Changing an antibody Fv against the toxin RelE

The target was the bacterial addiction module toxin RelE: MLKIEKGTKYAVVYTKAFLRDFRRLDKSDRYDLQKLHTIIQQLADGEILDASPRHHRLHGDMQGFFECHIQGDWLLVYERREKELILVAQRTGTHSALFG

The starting antibody Fv, with its heavy (H:) and light (L:) chains each numbered sequentially, was: VH: EVQLQESGPSLVKPSQTLSLTCSVTGDSIDKRKMSWIRKFPGNKLEYMGYIDDSGDTGYHPSLKSRISITRDTSKNQYYLQLNSVTTEDTATYYCARDKLGYWGQGTSVTVSS VL: DIVLTQSPATLSVTPGDSVSLSCRASQSSMLFNHWYQQKSHESPRLLIKYLFLLASGIPSRFSGSGSGTDFTLSINSVETEDFGMYFCQQGNNTPNTFGGGTKLEIK

Here is the predicted structure of the unmutated complex.
């Protein structure tokens, strides 16, 4: 796990699974990782993303996590732990890469 | 194997326009991002700007009024134009591809009267 | 502009030593901190991207770490081929900026 603090309401925690996903996206050369960074920054600042379909609660095995769309079918799966003031970046990638 | 090669004049007079070419071999530049970086005397690096895969550009604010980055995908080349140069523009100029793992060898440019 | 301050300016070591090079940013760059090596008469070479990912072909003795505004490049057991300049870069904010460099030299 990699934890980054300072300048945000929530400290950001990247899981091992997220870091593997991130490396995969980087190697594919089809993703603008700056867009992912922007969304994570907004979430870490405590911003509430637009209530549009870009932000909704997950169910089933991922109950308690949220997903939001970075671009097209590219998702971020995350959790904000309000008591600890941490944002956990759980997974990122296309729906089929994450759930298929 | 991808290679980038900068070319252009080694000496430019103050107030003139510096024009450099980055020639790419081993891959198409279509759908790629490219950046221009320069290294001043004293080993200071400056990110000058980029042209992305859709042809959109972004420039360092201090250069924005006099810089232009363009490309010609049919020639597999990128271009840097820097207008109204001064001696402070003396540097080694590099082109680098969007993963920044591919850099040209650099071309030294002196701005002097 | 995000200012990156590298320290020390020069680090003199004997081959086999382990070292850490520091980069401090004036604002957080989160994952968007990168490290480059430049040897005399060569172009910069990407070492570390996105804080901790090794670039292709880079030996595992190199590693990156950091939190907030403080970033570190570590070299475990310096080899003779490692001497040269090292630069950090942030890609988080426009304009992208580089640190002033650290020279790694033989003691």
């Amino acid at each position: 796990m990699l934890k980054i603090e300072k300048g945000t309401k929530y400290a950001v925690v990247y899981t091992k699974a997220f870091l593997r996903d991130f490396r995969r996206l980087d190697k594919s050369d089809r993703y603008d990782l700056q867009k992912l960074h922007t969304i994570i920054q907004q979430l870490a600042d405590g911003e509430i993303l637009d209530a549009s379909p870009r932000h909704h609660r997950l169910h089933g095995d991922m109950q308690g996590f949220f997903e939001c769309h970075i671009q097209g079918d590219w998702l971020l799966v995350y959790e904000r732990r309000e008591k600890e003031l941490i944002l956990v970046a759980q997974r990122t990638g296309t729906h089929s890469a994450l759930f298929g | 194997e991808v290679q980038l090669q900068e070319s252009g004049p080694s000496l430019v007079k103050p107030s003139q326009t510096l024009s450099l070419t980055c020639s790419v071999t081993g891959d198409s530049i279509d759908k790629r991002k490219m950046s221009w970086i320069r290294k001043f005397p004293g080993n200071k690096l400056e990110y000058m700007g980029y042209i992305d895969d859709s042809g959109d550009t972004g420039y360092h604010p201090s250069l924005k009024s006099r810089i232009s980055i363009t490309r010609d995908t049919s020639k597999n080349q990128y271009y840097l134009q820097l207008n109204s140069v001064t001696t402070e523009d003396t540097a080694t100029y590099y082109c680098a591809r969007d993963k920044l793992g591919y850099w040209g060898q650099g071309t030294s440019v002196t701005v002097s009267s | 502009d995000i200012v990156l301050t590298q320290s020390p300016a020069t680090l003199s070591v004997t081959p086999g030593d382990s070292v850490s090079l520091s980069c401090r940013a004036s604002q957080s760059s989160m994952l968007f901190n990168h490290w480059y090596q430049q040897k005399s008469h060569e172009s910069p070479r990407l070492l570390i991207k996105y804080l901790f990912l090794l670039a292709s072909g880079i030996p595992s003795r190199f590693s990156g770490s950091g939190s907030g505004t403080d970033f570190t490049l570590s070299i475990n057991s310096v080899e003779t081929e490692d001497f040269g300049m090292y630069f950090c870069q942030q890609g988080n904010n426009t304009p992208n900026t580089f640190g002033g460099g650290t020279k790694l030299e033989i003691k």

All structures and outcomes described here were computed from predictions of the binding interface, and none was measured.

The first design made the change L:Y50→N, and predicted affinity fell sharply. In CDR-L2, the tyrosine had rested against the target's F22 and L33 (target residues carry no prefix). With asparagine there, the antibody could not be placed reliably on RelE. A small, polar amide is probably a poor substitute for an aromatic ring on such a hydrophobic surface. The starting sequence remained the baseline, the best design so far.

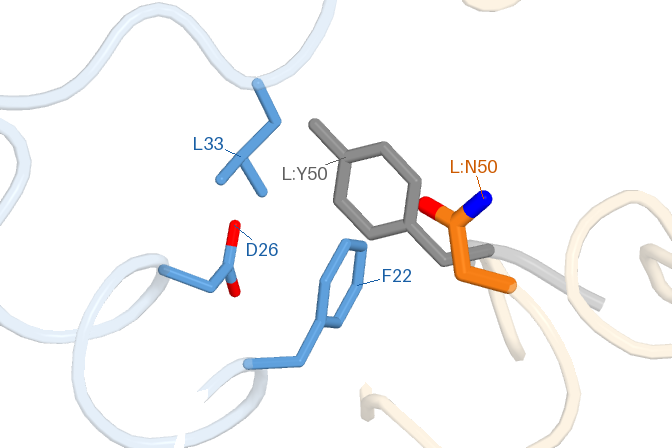
L:Y50→N beside F22, D26 and L33, with the old side chain in gray, the new one in orange and target residues in blue. Dashes in these pictures mark polar contacts in a single prediction; only those that persist from model to model count as bonds in the text.

L:T94→N, in CDR-L3, was predicted to be harmless but brought no gain. Neither threonine nor asparagine made a lasting contact with RelE, which may be why the swap mattered so little. Elsewhere, the framework residue L:K49 settled against D26, already its salt bridge partner. The change was not kept.

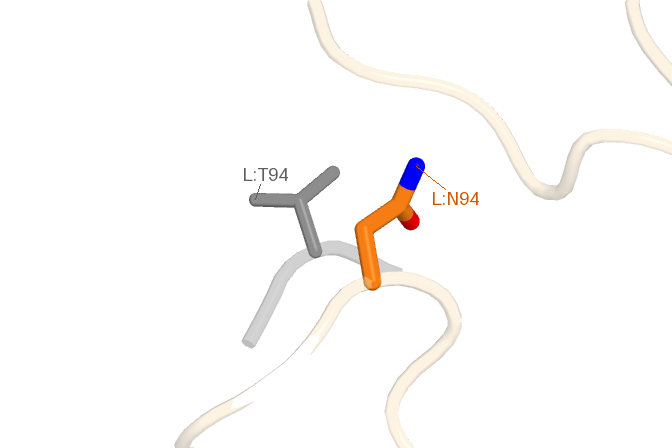
L:T94→N, with no target residue near enough to be drawn.

L:M30→Y and L:G91→L came together, and predicted affinity rose. In CDR-L1, the methionine had lain against H37 and Q41. Tyrosine kept H37 and also reached I4 and V12, hydrophobic strand residues that suit a broad ring. In CDR-L3, the glycine had only grazed Q34, whereas the leucine made a backbone hydrogen bond to it. Meanwhile, L:K49 gained packing against D26, and L:N92 lost its packing against H37. Neither change was tested alone, so the credit belongs to the pair, and both entered the baseline.

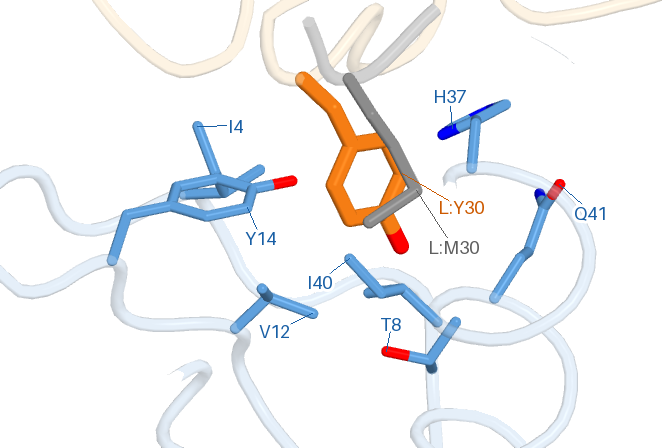
L:M30→Y among target residues I4, T8, V12, Y14, H37, I40 and Q41.

L:F52→L was predicted to be harmful. The phenylalanine in CDR-L2 had leaned on L19, in a target helix, while leucine found no consistent partner. Both side chains are hydrophobic, so the ring's reach and breadth were probably what mattered. A salt bridge appeared between H:K33 and D32, but the design still came out behind, and phenylalanine stayed.

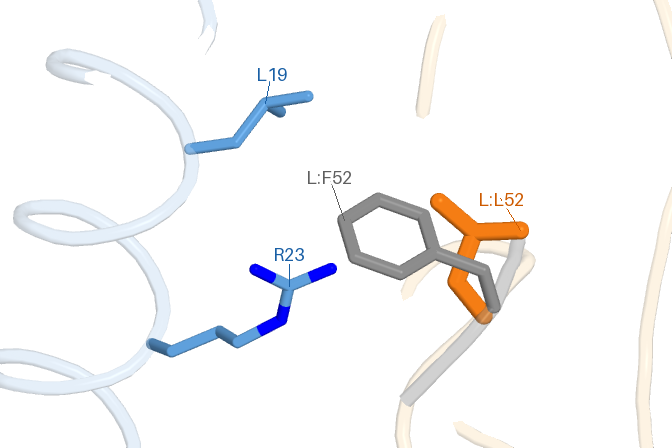
L:F52→L near target residues L19 and R23.

With L:Y30→S and L:F32→N, both in CDR-L1, predicted affinity fell steeply. Serine only brushed I4, where tyrosine had covered I4, V12 and H37. The phenylalanine had lain along L33, Q34 and H37; asparagine kept H37 and hydrogen-bonded to Q34, but gave up L33. Elsewhere, L:L91 gained packing with Q34 and L:Y50 lost it with D26. The new hydrogen bond apparently could not replace so much aromatic surface, though the cost could not be divided between the changes. Both were discarded.

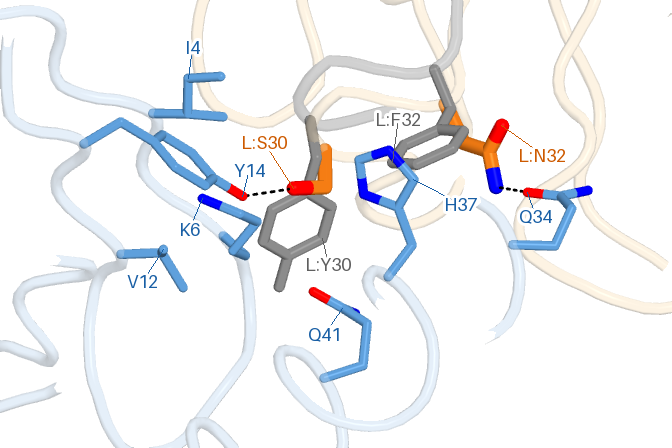
L:Y30→S and L:F32→N with target residues including I4, V12, Q34 and H37.

The next design tried L:L31→T, which was predicted to be very harmful. This CDR-L1 leucine had nestled against Y14, L19 and F22, a hydrophobic cluster spanning strand and helix. Threonine instead made a backbone hydrogen bond to H37, and the antibody shifted on the target. L:F52 reached F22, but L:Y30 came away from V12 and H37, and H:K99 lost its salt bridge to D29. The leucine seems to have anchored the wider arrangement, and it was retained.

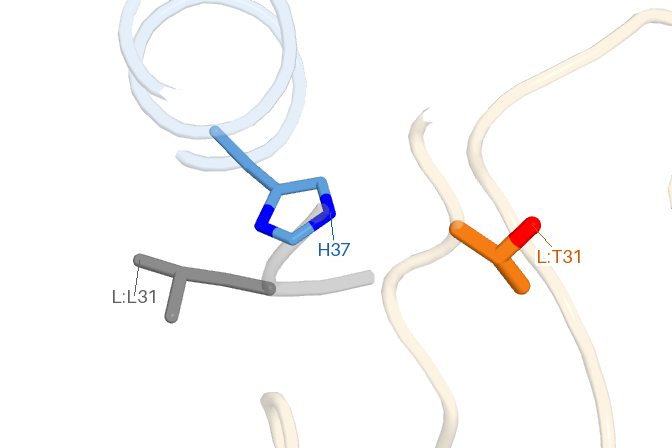
L:L31→T near target residue H37, with the old binder laid onto the new pose.

Pairing L:L31→G with L:L91→D brought a large fall in predicted affinity. The baseline had L:L31 against Y14, L19 and F22, and a backbone hydrogen bond between L:L91 and Q34. The new design gave no trustworthy arrangement to compare. Glycine removes the side chain from that hydrophobic cluster, which fits the threonine result, but the aspartate's charge may also have contributed. Neither change was carried forward.

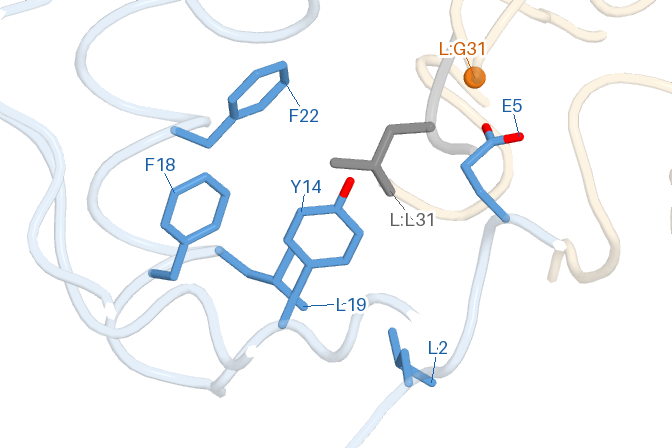
L:L31→G with target residues L2, E5, Y14, F18, L19 and F22.

L:S28→R together with L:Y30→R left predicted affinity about where it was. The CDR-L1 serine had only skimmed I4 and E5, whereas L:R28 lay against G7 and T8 and formed a salt bridge with D45. L:R30 kept the tyrosine's contacts with V12 and H37, lost I4, and hydrogen-bonded to T8 and Q41. Elsewhere, H:R32 met D29, but the salt bridge from H:K99 to D29 and the hydrogen bond from L:N92 to H37 disappeared. Gains and losses may have cancelled out, and the baseline stood.

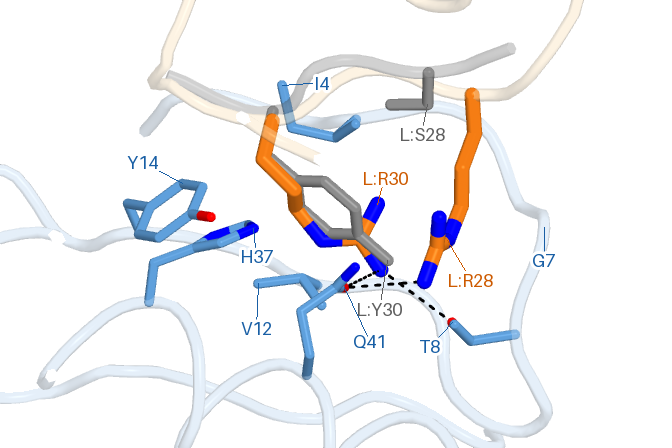
L:S28→R and L:Y30→R with target residues including G7, T8, V12, H37 and Q41.

L:N92→L was predicted to be helpful. The CDR-L3 asparagine had hydrogen-bonded to H37, and leucine pressed against that histidine instead, while L:K49 lost its packing with D26. Histidine offers a flat ring as well as polar nitrogens, and covering it may have been worth more than a hydrogen bond that competes with water. The leucine joined the baseline.

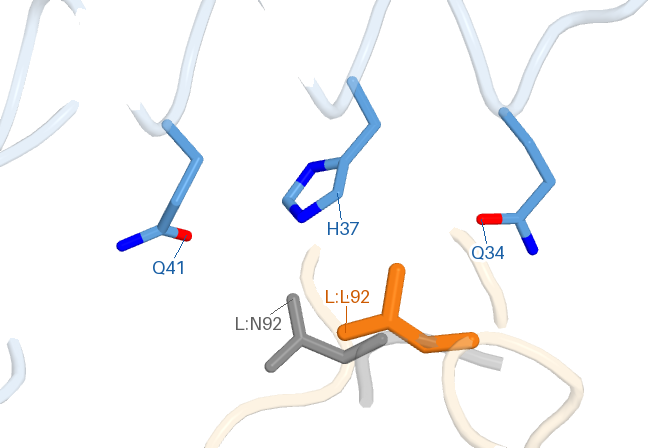
L:N92→L beside target residues Q34, H37 and Q41.

After L:F32→M, predicted affinity fell. Methionine preserved the contacts with Q34 and H37 but lost L33, just as asparagine had, and L:Y30 lost a hydrogen bond to Q41. A flexible hydrophobic chain apparently covered this stretch of helix less well than a rigid ring, and the baseline kept its phenylalanine.

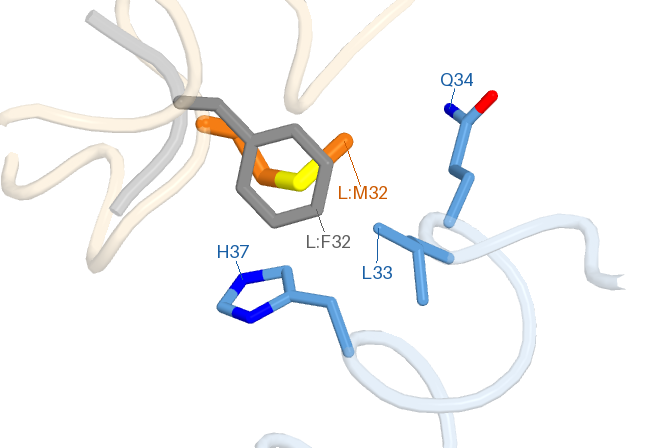
L:F32→M beside target residues L33, Q34 and H37.

The change L:Y30→V was predicted to be strongly harmful. In this baseline, tyrosine stretched across I4, V12, H37 and Q41 and hydrogen-bonded to Q41. Valine touched only I4. It is probably too short to span the target's strands and helix, and it has no hydroxyl to offer Q41. Tyrosine stayed.

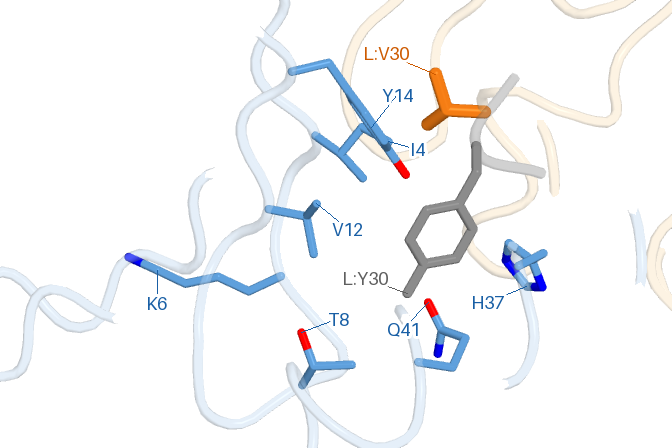
L:Y30→V with target residues including I4, V12, H37 and Q41.

With L:L53→F, in CDR-L2, predicted affinity rose. Leucine had contacted F22, R23 and D26. Phenylalanine kept F22 and R23 and traded the acidic D26 for the hydrophobic L19, plausibly a better neighbor for a nonpolar ring. Nearby, L:F52 took over from L:L51 in contacting target residue L2. This design became the baseline.

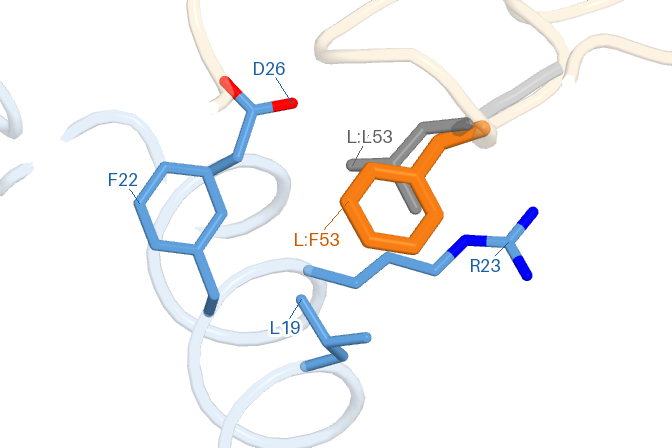
L:L53→F beside target residues L19, F22, R23 and D26.

L:L92→Q sent predicted affinity far down. Leucine had rested on H37 and made a backbone hydrogen bond to Q34. Glutamine still lay against H37, but the backbone hydrogen bond moved to that histidine. H:K99 also gained a hydrogen bond to the backbone of D26, and H:D98 no longer sat close to the like-charged D29. These contacts do not explain so large a fall, although a preference for a nonpolar side chain would fit the asparagine result too. Leucine was kept.

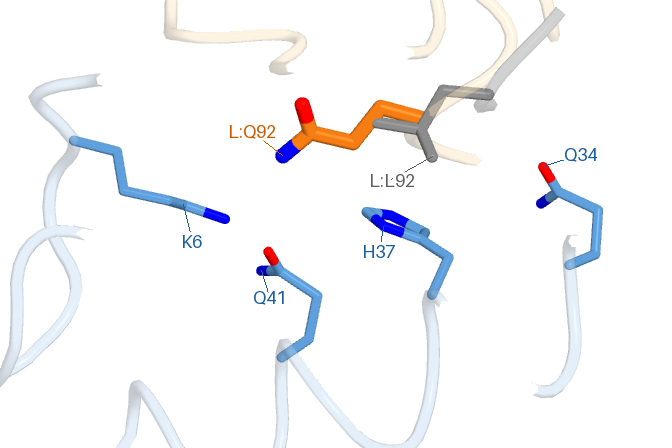
L:L92→Q with target residues K6, Q34, H37 and Q41.

L:Y30→R, this time on its own, was predicted to be harmful. Arginine kept the hydrogen bond to Q41 and added a salt bridge to E5, which also gained a hydrogen bond from L:S28. However, the tyrosine's packing against I4, K6, V12 and H37 was gone, and it was apparently worth more. L:R28 may have compensated in the earlier pair, though the baseline had changed since then. The arginine was dropped.

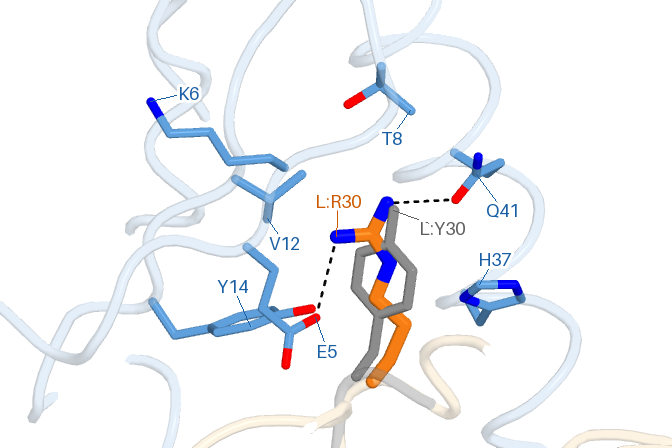
L:Y30→R with target residues including E5, K6, V12, H37 and Q41.

When L:S28→Q was combined with L:L31→Y, predicted affinity fell a long way. The serine had touched K6, and the leucine had sat against Y14, L19 and F22. No dependable complex emerged for the new design. Tyrosine may be too bulky or too polar for the leucine's place, but a contribution from the glutamine cannot be excluded. Neither change was kept.

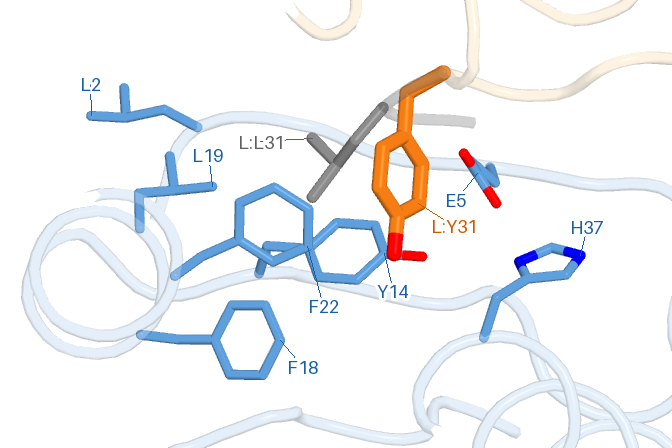
L:L31→Y with target residues including Y14, F18, L19 and F22.

The best design overall carried L:M30→Y, L:L53→F, L:G91→L and L:N92→L. Its interface was predicted with confidence, and its predicted affinity was far above that of the start. Its sequence was: VH: EVQLQESGPSLVKPSQTLSLTCSVTGDSIDKRKMSWIRKFPGNKLEYMGYIDDSGDTGYHPSLKSRISITRDTSKNQYYLQLNSVTTEDTATYYCARDKLGYWGQGTSVTVSS VL: DIVLTQSPATLSVTPGDSVSLSCRASQSSYLFNHWYQQKSHESPRLLIKYLFFLASGIPSRFSGSGSGTDFTLSINSVETEDFGMYFCQQLLNTPNTFGGGTKLEIK

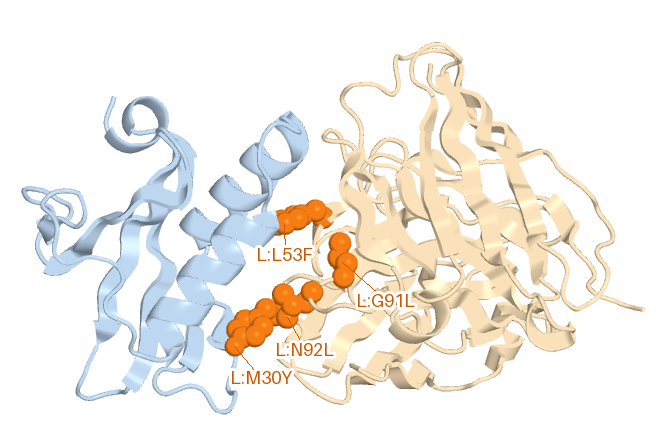
The whole final complex, with RelE in pale blue, the antibody in pale orange and side chains that differ from the start as orange spheres.

Against this face of RelE, the predictions favored an interface carried mainly by hydrophobic and aromatic light chain residues. In CDR-L1, that meant tyrosine at L:30 to span I4, V12 and H37 and hydrogen-bond to Q41, leucine at L:31 against Y14, L19 and F22, and phenylalanine at L:32 along L33, Q34 and H37. In CDR-L2, they favored rings at L:50, L:52 and L:53, together covering L19, F22, R23 and L33. In CDR-L3, they preferred leucine to an amide at L:92, beside H37. The backbone hydrogen bond from L:L91 to Q34 and the salt bridges from H:R32, H:K99 and L:K49 to the acidic D26 and D29 accompanied this core, but their separate value was untested.

The predictions argued against shrinking the aromatic residues, even to other hydrophobic side chains, against disturbing L:L31, and against giving up broad packing for an extra hydrogen bond or salt bridge.